# Substitutions in a minibinder against an actinomycete guanylate cyclase domain

One phenylalanine on a target strand touches both helices of the starting binder. It belongs to a guanylate cyclase domain-containing protein from Actinomycetes, examined here with a 71-residue minibinder made of a long strand and two helices. Nothing has been measured: all structures and outcomes are computed predictions.

Target sequence: MQLLNRFFAIVVEEVDRHYGLVNKFEGDASLAIFGAPNHLDQPEDQALACARTLAQRLAEEMRECQAGIGVASGQVVAGNVGSKERFEYTVIGEPVNEAARLCERAKSRPGKLLASAQTVEAASESERAHWTLGRHVKLRGHKQPTRLASPIEPATPRR

Starting binder: EEVYKYKRRKYYIIVAKLDGSEEESKEFQKLVKIYEEAAQEEVKEAAKEGFDEEELAVIFYRYRNLLLRNN

The binder strand pairs with target strands on both sides, while its helices cover that phenylalanine, F25, and target F87. Each mutant is built on and compared with the working design, the best so far. Substitutions always refer to the binder.

## 1. L18P + E53D

When L18P + E53D is modeled, the complex is about as stable as before. In the loop after the strand, proline keeps contact with target L4 and F7 but loses L3, C65, A67 and the backbone hydrogen bond to D28. A new bond to target K107, and closer contact between D53 in helix 2 and target N80, may compensate. The starting binder remains the working design.

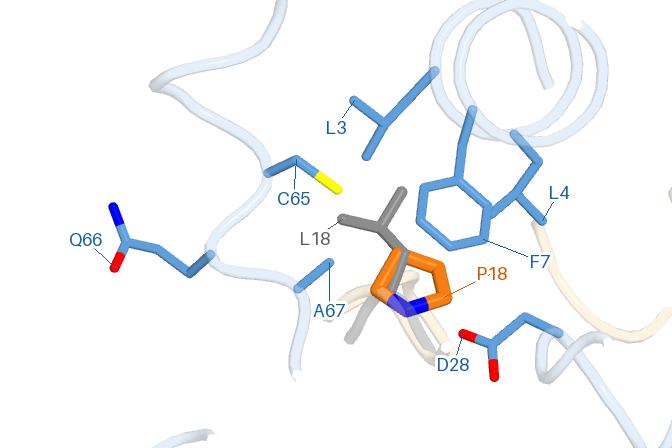
L18P near target L3, L4, F7 and D28, with the old side chain gray, the new one orange and target residues blue. In every panel, a dashed line is a polar contact in that particular model; the text goes by what most predictions agree on, which may be fewer bonds.

## 2. I14P + F28N + Q40E

The I14P + F28N + Q40E mutant is predicted to bind far less favorably than the working design. Binder I14 pairs with target A32 and rests against F34, A47, C50 and A51. Proline lacks the amide hydrogen used in strand pairing, which may explain why the pose shifts and P14 meets target F34's backbone instead. In helix 1, N28 loses target F25 and E40 loses R86 and F87, so the cause is not isolated.

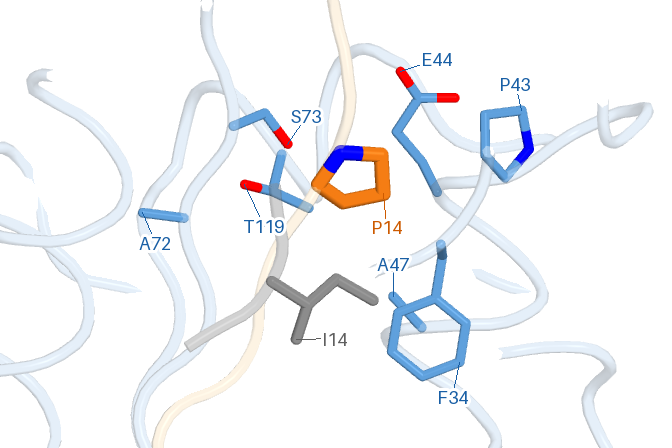
I14P near target F34, P43, E44 and A47, with the old binder superimposed on the new pose.

## 3. D19H + L56Y

The D19H + L56Y form is predicted to perform worse than the working design. Histidine in the loop removes a like-charge pairing with target D28, but also the salt bridge to K107, which may matter more. In helix 2, Y56 touches target F87 as leucine does, so its greater bulk reaches nothing new.

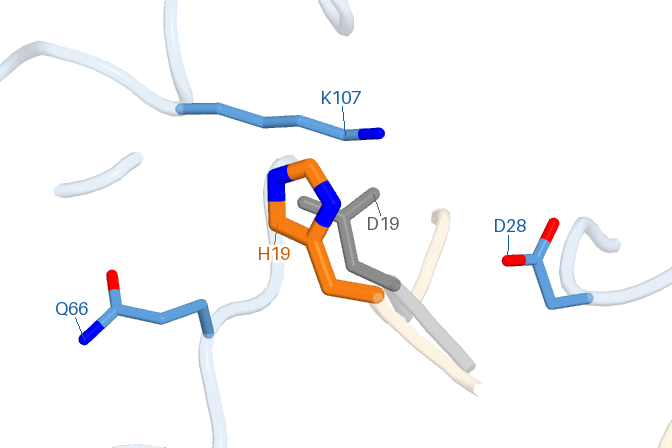
D19H beside target D28, Q66 and K107.

## 4. R8Q + Y12S + Q40D

The R8Q + Y12S + Q40D substitutions are roughly neutral for predicted affinity and are not kept. On the strand, Q8 gains target V77. Binder S12 retains backbone pairing with target F34 and replaces some ring contacts with hydrogen bonds to E44 and S73. Binder D40 loses target R86 and F87, suggesting that the same loss is not the main problem in mutant 2.

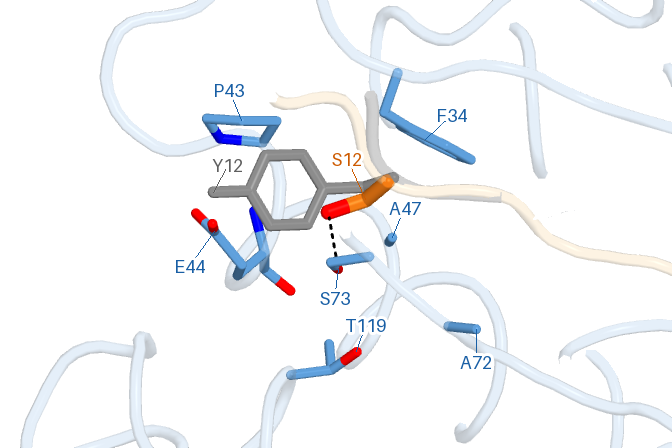
Y12S among target F34, P43, E44 and S73.

## 5. K17S + Y61L

The K17S + Y61L mutant is a better predicted binder and becomes the working design. At the strand's end, binder K17 lies close to target K107. Serine replaces that repulsion with a hydrogen bond while preserving pairing with target G68, a plausible source of the gain. In helix 2, L61 keeps target L21 and N23 but gives up Y89; its contribution cannot be separated.

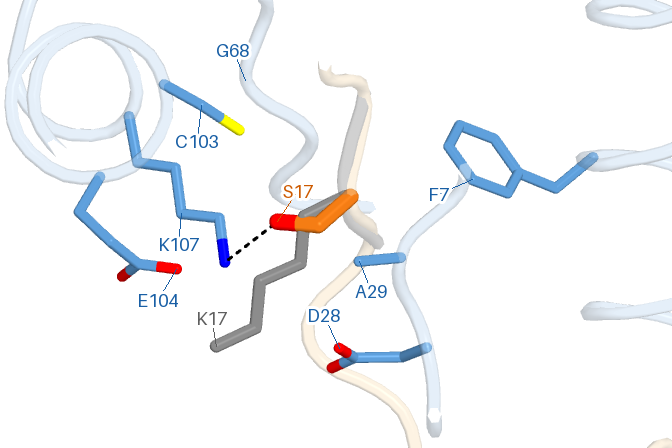
K17S near target D28, A29, G68 and K107.

## 6. I13V + A16I + L68H

When I13V + A16I + L68H is modeled, the complex is greatly destabilized. The strand slips by two residues: position 13 pairs with target G74 instead of A72, and position 16 with A32 instead of S30. Binder I16 occupies the hydrophobic site normally filled by I14, suggesting that a large side chain here encourages the shifted register. In helix 2, H68 also leaves target F25 for A9 and V12.

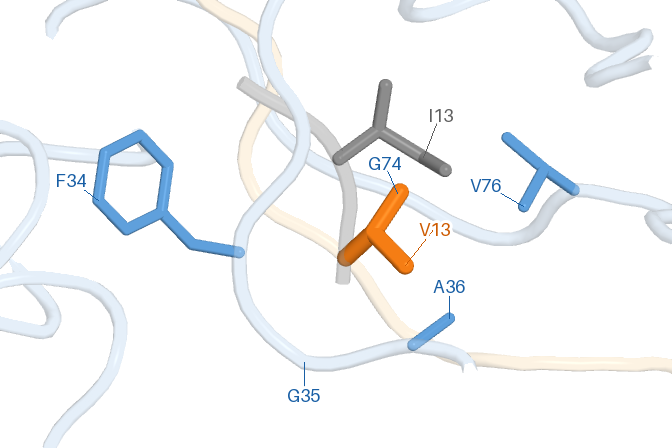
I13V near target F34, A36, G74 and V76, with the old binder superimposed on the new pose.

## 7. R8L + R9W + Y12R

The R8L + R9W + Y12R mutant is predicted to bind less favorably than the working design. All three positions lie on the strand. Binder L8 touches target Q75, W9 keeps pairing with V76 but loses a hydrogen bond to Q75, and R12 adds a salt bridge to E44. Farther along, binder A16 loses a hydrogen bond to target S30. These contacts do not clearly explain the decline.

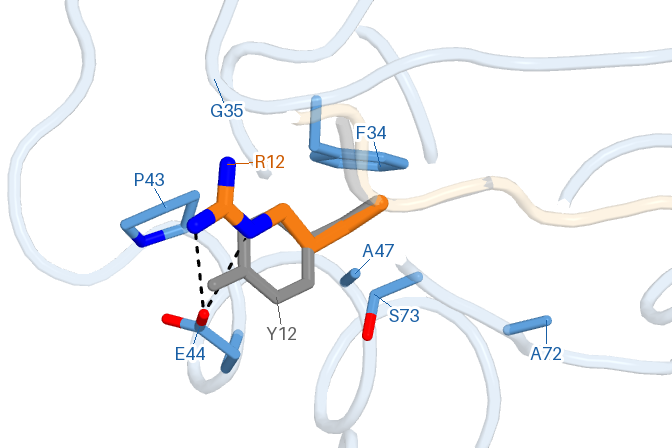
Y12R beside target F34, P43, E44 and S73.

## 8. Y6L + I13F + G20A

The Y6L + I13F + G20A form is predicted to perform better than the working design and replaces it. Binder F13 keeps its pairing with target A72 and, though losing A99, adds I33, V76 and V91, apparently filling a hydrophobic pocket more completely. In the flanking loops, L6 adds target G79 and V81, and A20 gains L4 and a backbone hydrogen bond to D28. All three may contribute.

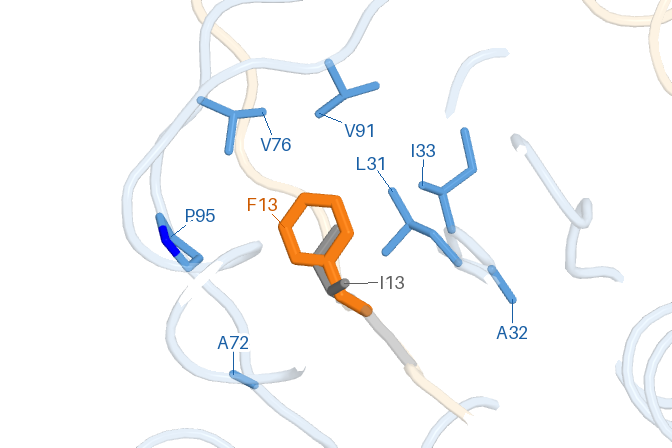
I13F among target L31, I33, V76, V91 and P95.

## 9. E1Q + Y12F

The E1Q + Y12F substitutions leave predicted affinity essentially unchanged and are not kept. Position 1 has no stable target contact in either form. Binder F12 retains pairing with target F34 and contact with P43, E44 and S73, so the tyrosine hydroxyl appears dispensable.

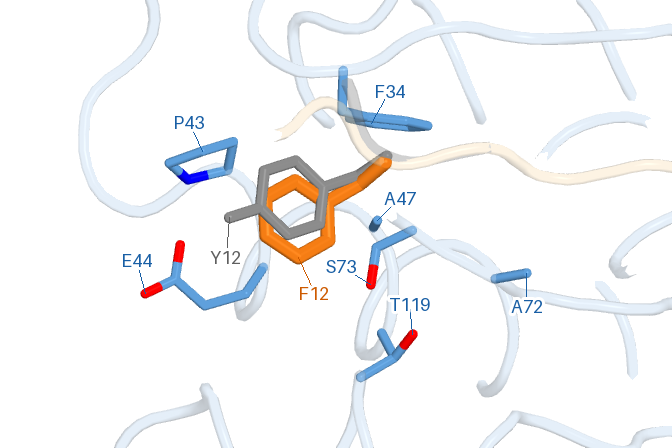
Y12F near target F34, P43, E44 and T119.

## 10. L6K + E24A + R64E

The L6K + E24A + R64E mutant is a worse predicted binder than the working design. Binder K6 leaves target V77, G79 and V81, and A24 in helix 1 only grazes M1. In helix 2, R64 hydrogen-bonds to the backbone of target V22 and N23 and lies against F25. Glutamate cannot donate to backbone carbonyls and loses all three contacts, a likely part of the decline.

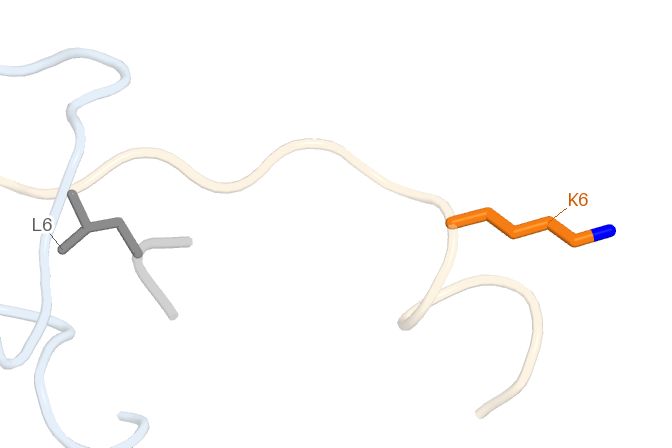
L6K, with the old binder superimposed on the new pose and no target residue close enough to draw.

## 11. K10P + V15Y + S25K

When K10P + V15Y + S25K is modeled, the complex is stabilized, and this mutant becomes the working design. Binder Y15 keeps target A99, A100 and C103 and extends to A29 and L31, suggesting room for a ring. In helix 1, K25 adds contact with acidic target D28. Binder P10 touches target G74 as lysine does; unlike position 14, it has no strand pairing to lose. The N-terminal loop rearranges, with binder Y4 replacing L6 against target V77.

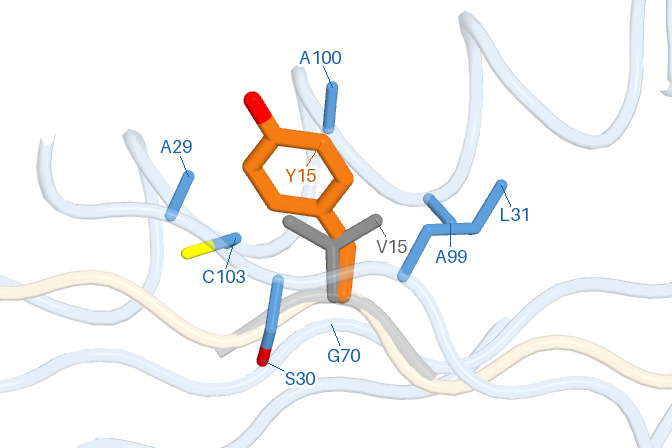
V15Y among target A29, L31, A99, A100 and C103.

## 12. L56I + R64K

The L56I + R64K mutant is predicted to bind less favorably than the working design. Binder K64 keeps the positive charge and the hydrogen bond to target N23 but loses V22 and F25. Together with mutant 10, this suggests a need for arginine's flat group of several donors. Binder I56 still touches target F87, although its branching may suit the helix less well.

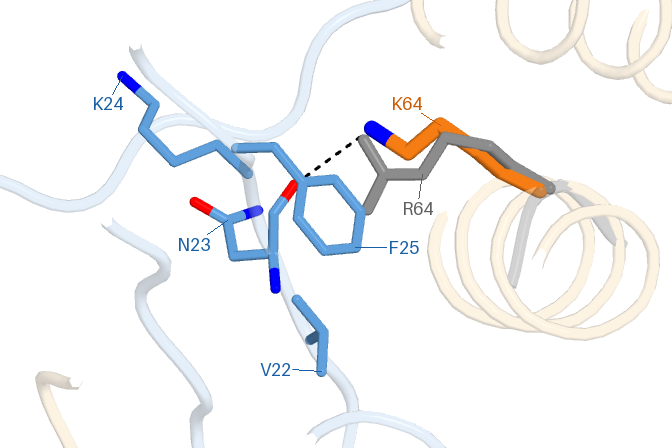
R64K beside target V22, N23 and F25.

## 13. Y11D + E24Q

The Y11D + E24Q form is predicted to perform on a par with the working design and is not kept. On the strand, D11 loses target A36, V91 and the hydrogen bond to Y89, but preserves backbone pairing with G74. Binder Q24, like glutamate, only brushes target L3 and L4. Position 11 apparently does not need its ring.

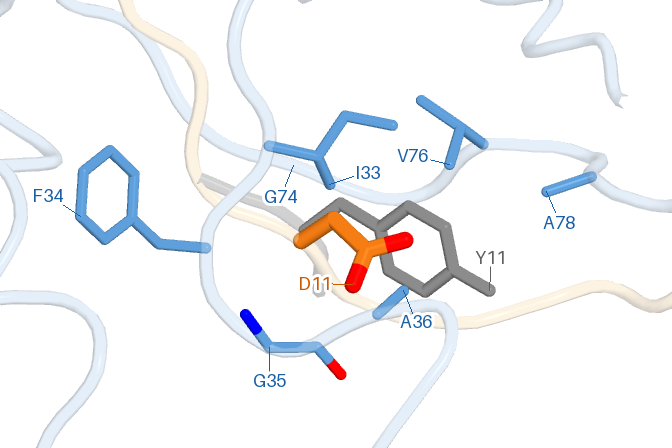
Y11D near target I33, A36, G74 and V76.

## 14. E2D + K7R

The E2D + K7R substitutions have little effect on predicted affinity and are not kept. Both preserve charge. Binder D2 settles against target V81, while R7 retains pairing with V76 and adds a hydrogen bond to the backbone of A78. The loss of binder E53's contacts with target N80 may offset these additions.

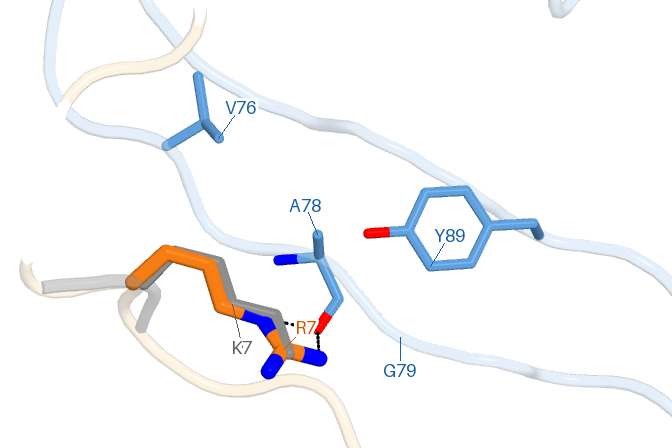
K7R beside target V76, A78 and G79.

## 15. E24I + R62F

The E24I + R62F mutant is a far worse predicted binder than the working design. Binder I24 gains target L4, but nearby L18 and A20 lose target L3 and L4, respectively. In helix 2, F62 only skims target L21, which arginine contacts. These modest changes do not explain so large a decline, though replacing two charges with partly exposed hydrophobic groups may be unfavorable.

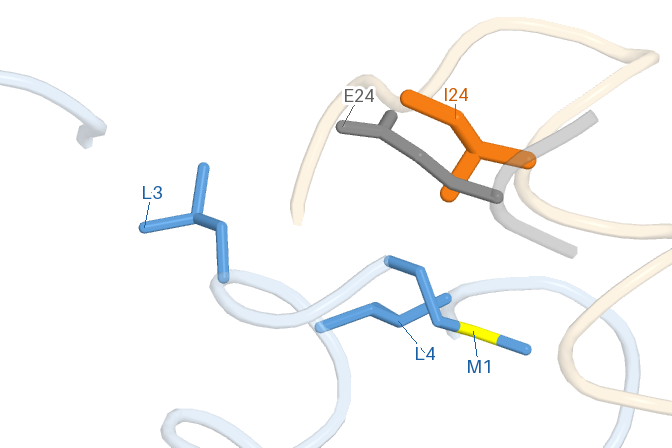
E24I near target M1, L3 and L4.

## 16. Y11A + L68V

When Y11A + L68V is modeled, the complex is stabilized, and this mutant becomes the working design. Binder A11 keeps only target I33 and pairing with G74, again suggesting that the backbone matters most here. In helix 2, V68 retains target F8 and F25 and adds V12, fitting a hydrophobic patch. Binder L6 also returns to target V77, G79 and V81. Neither substitution is tested alone.

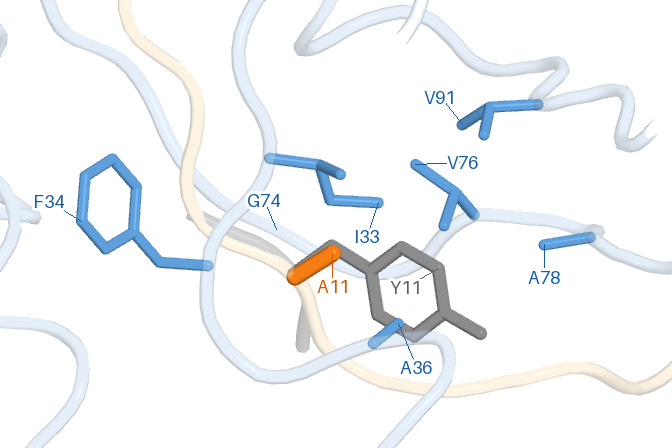
Y11A near target I33, A36, G74 and V76.

## What the predictions favor

The best design overall is mutant 16, which is predicted to bind far better than the start through a confidently modeled interface. It carries Y6L + K10P + Y11A + I13F + V15Y + K17S + G20A + S25K + Y61L + L68V.

Final binder: EEVYKLKRRPAYFIYASLDASEEEKKEFQKLVKIYEEAAQEEVKEAAKEGFDEEELAVIFLRYRNLLVRNN

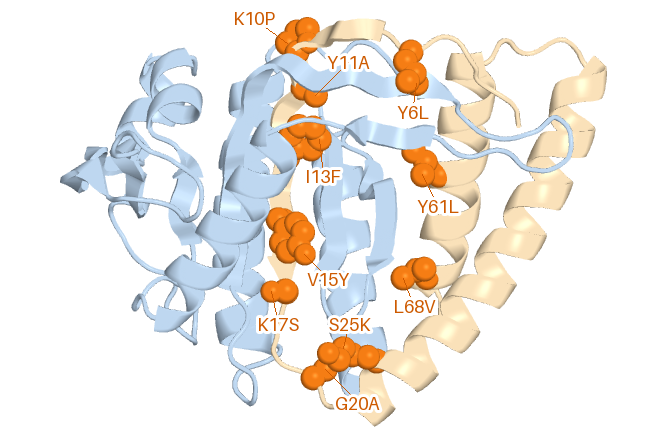
The final complex, with the target pale blue, the binder pale orange and side chains that differ from the start as orange spheres.

Because substitutions come in groups, individual preferences remain inferences. The predictions favor a binder strand paired in register from positions 11 to 17, with a hydrophobic center: phenylalanine at 13 against target L31, I33 and V91, isoleucine at 14 against F34 and A47, and tyrosine at 15 against A99 and C103. Small residues suit binder positions 11 and 16, and position 12 accepts tyrosine, phenylalanine or serine. Target K107 is best met by a neutral hydrogen-bonding side chain at 17 and an acid at 19.

On the binder helices, the models favor F28 and a compact hydrophobic residue at 68 around target F8 and F25, leucine at 56 against F87, and arginine at 64 for the backbone of V22 and N23. They argue against proline at binder position 14, bulk at 16, positive charge at 17, replacing R64, and making the peripheral positions 24 and 62 hydrophobic together.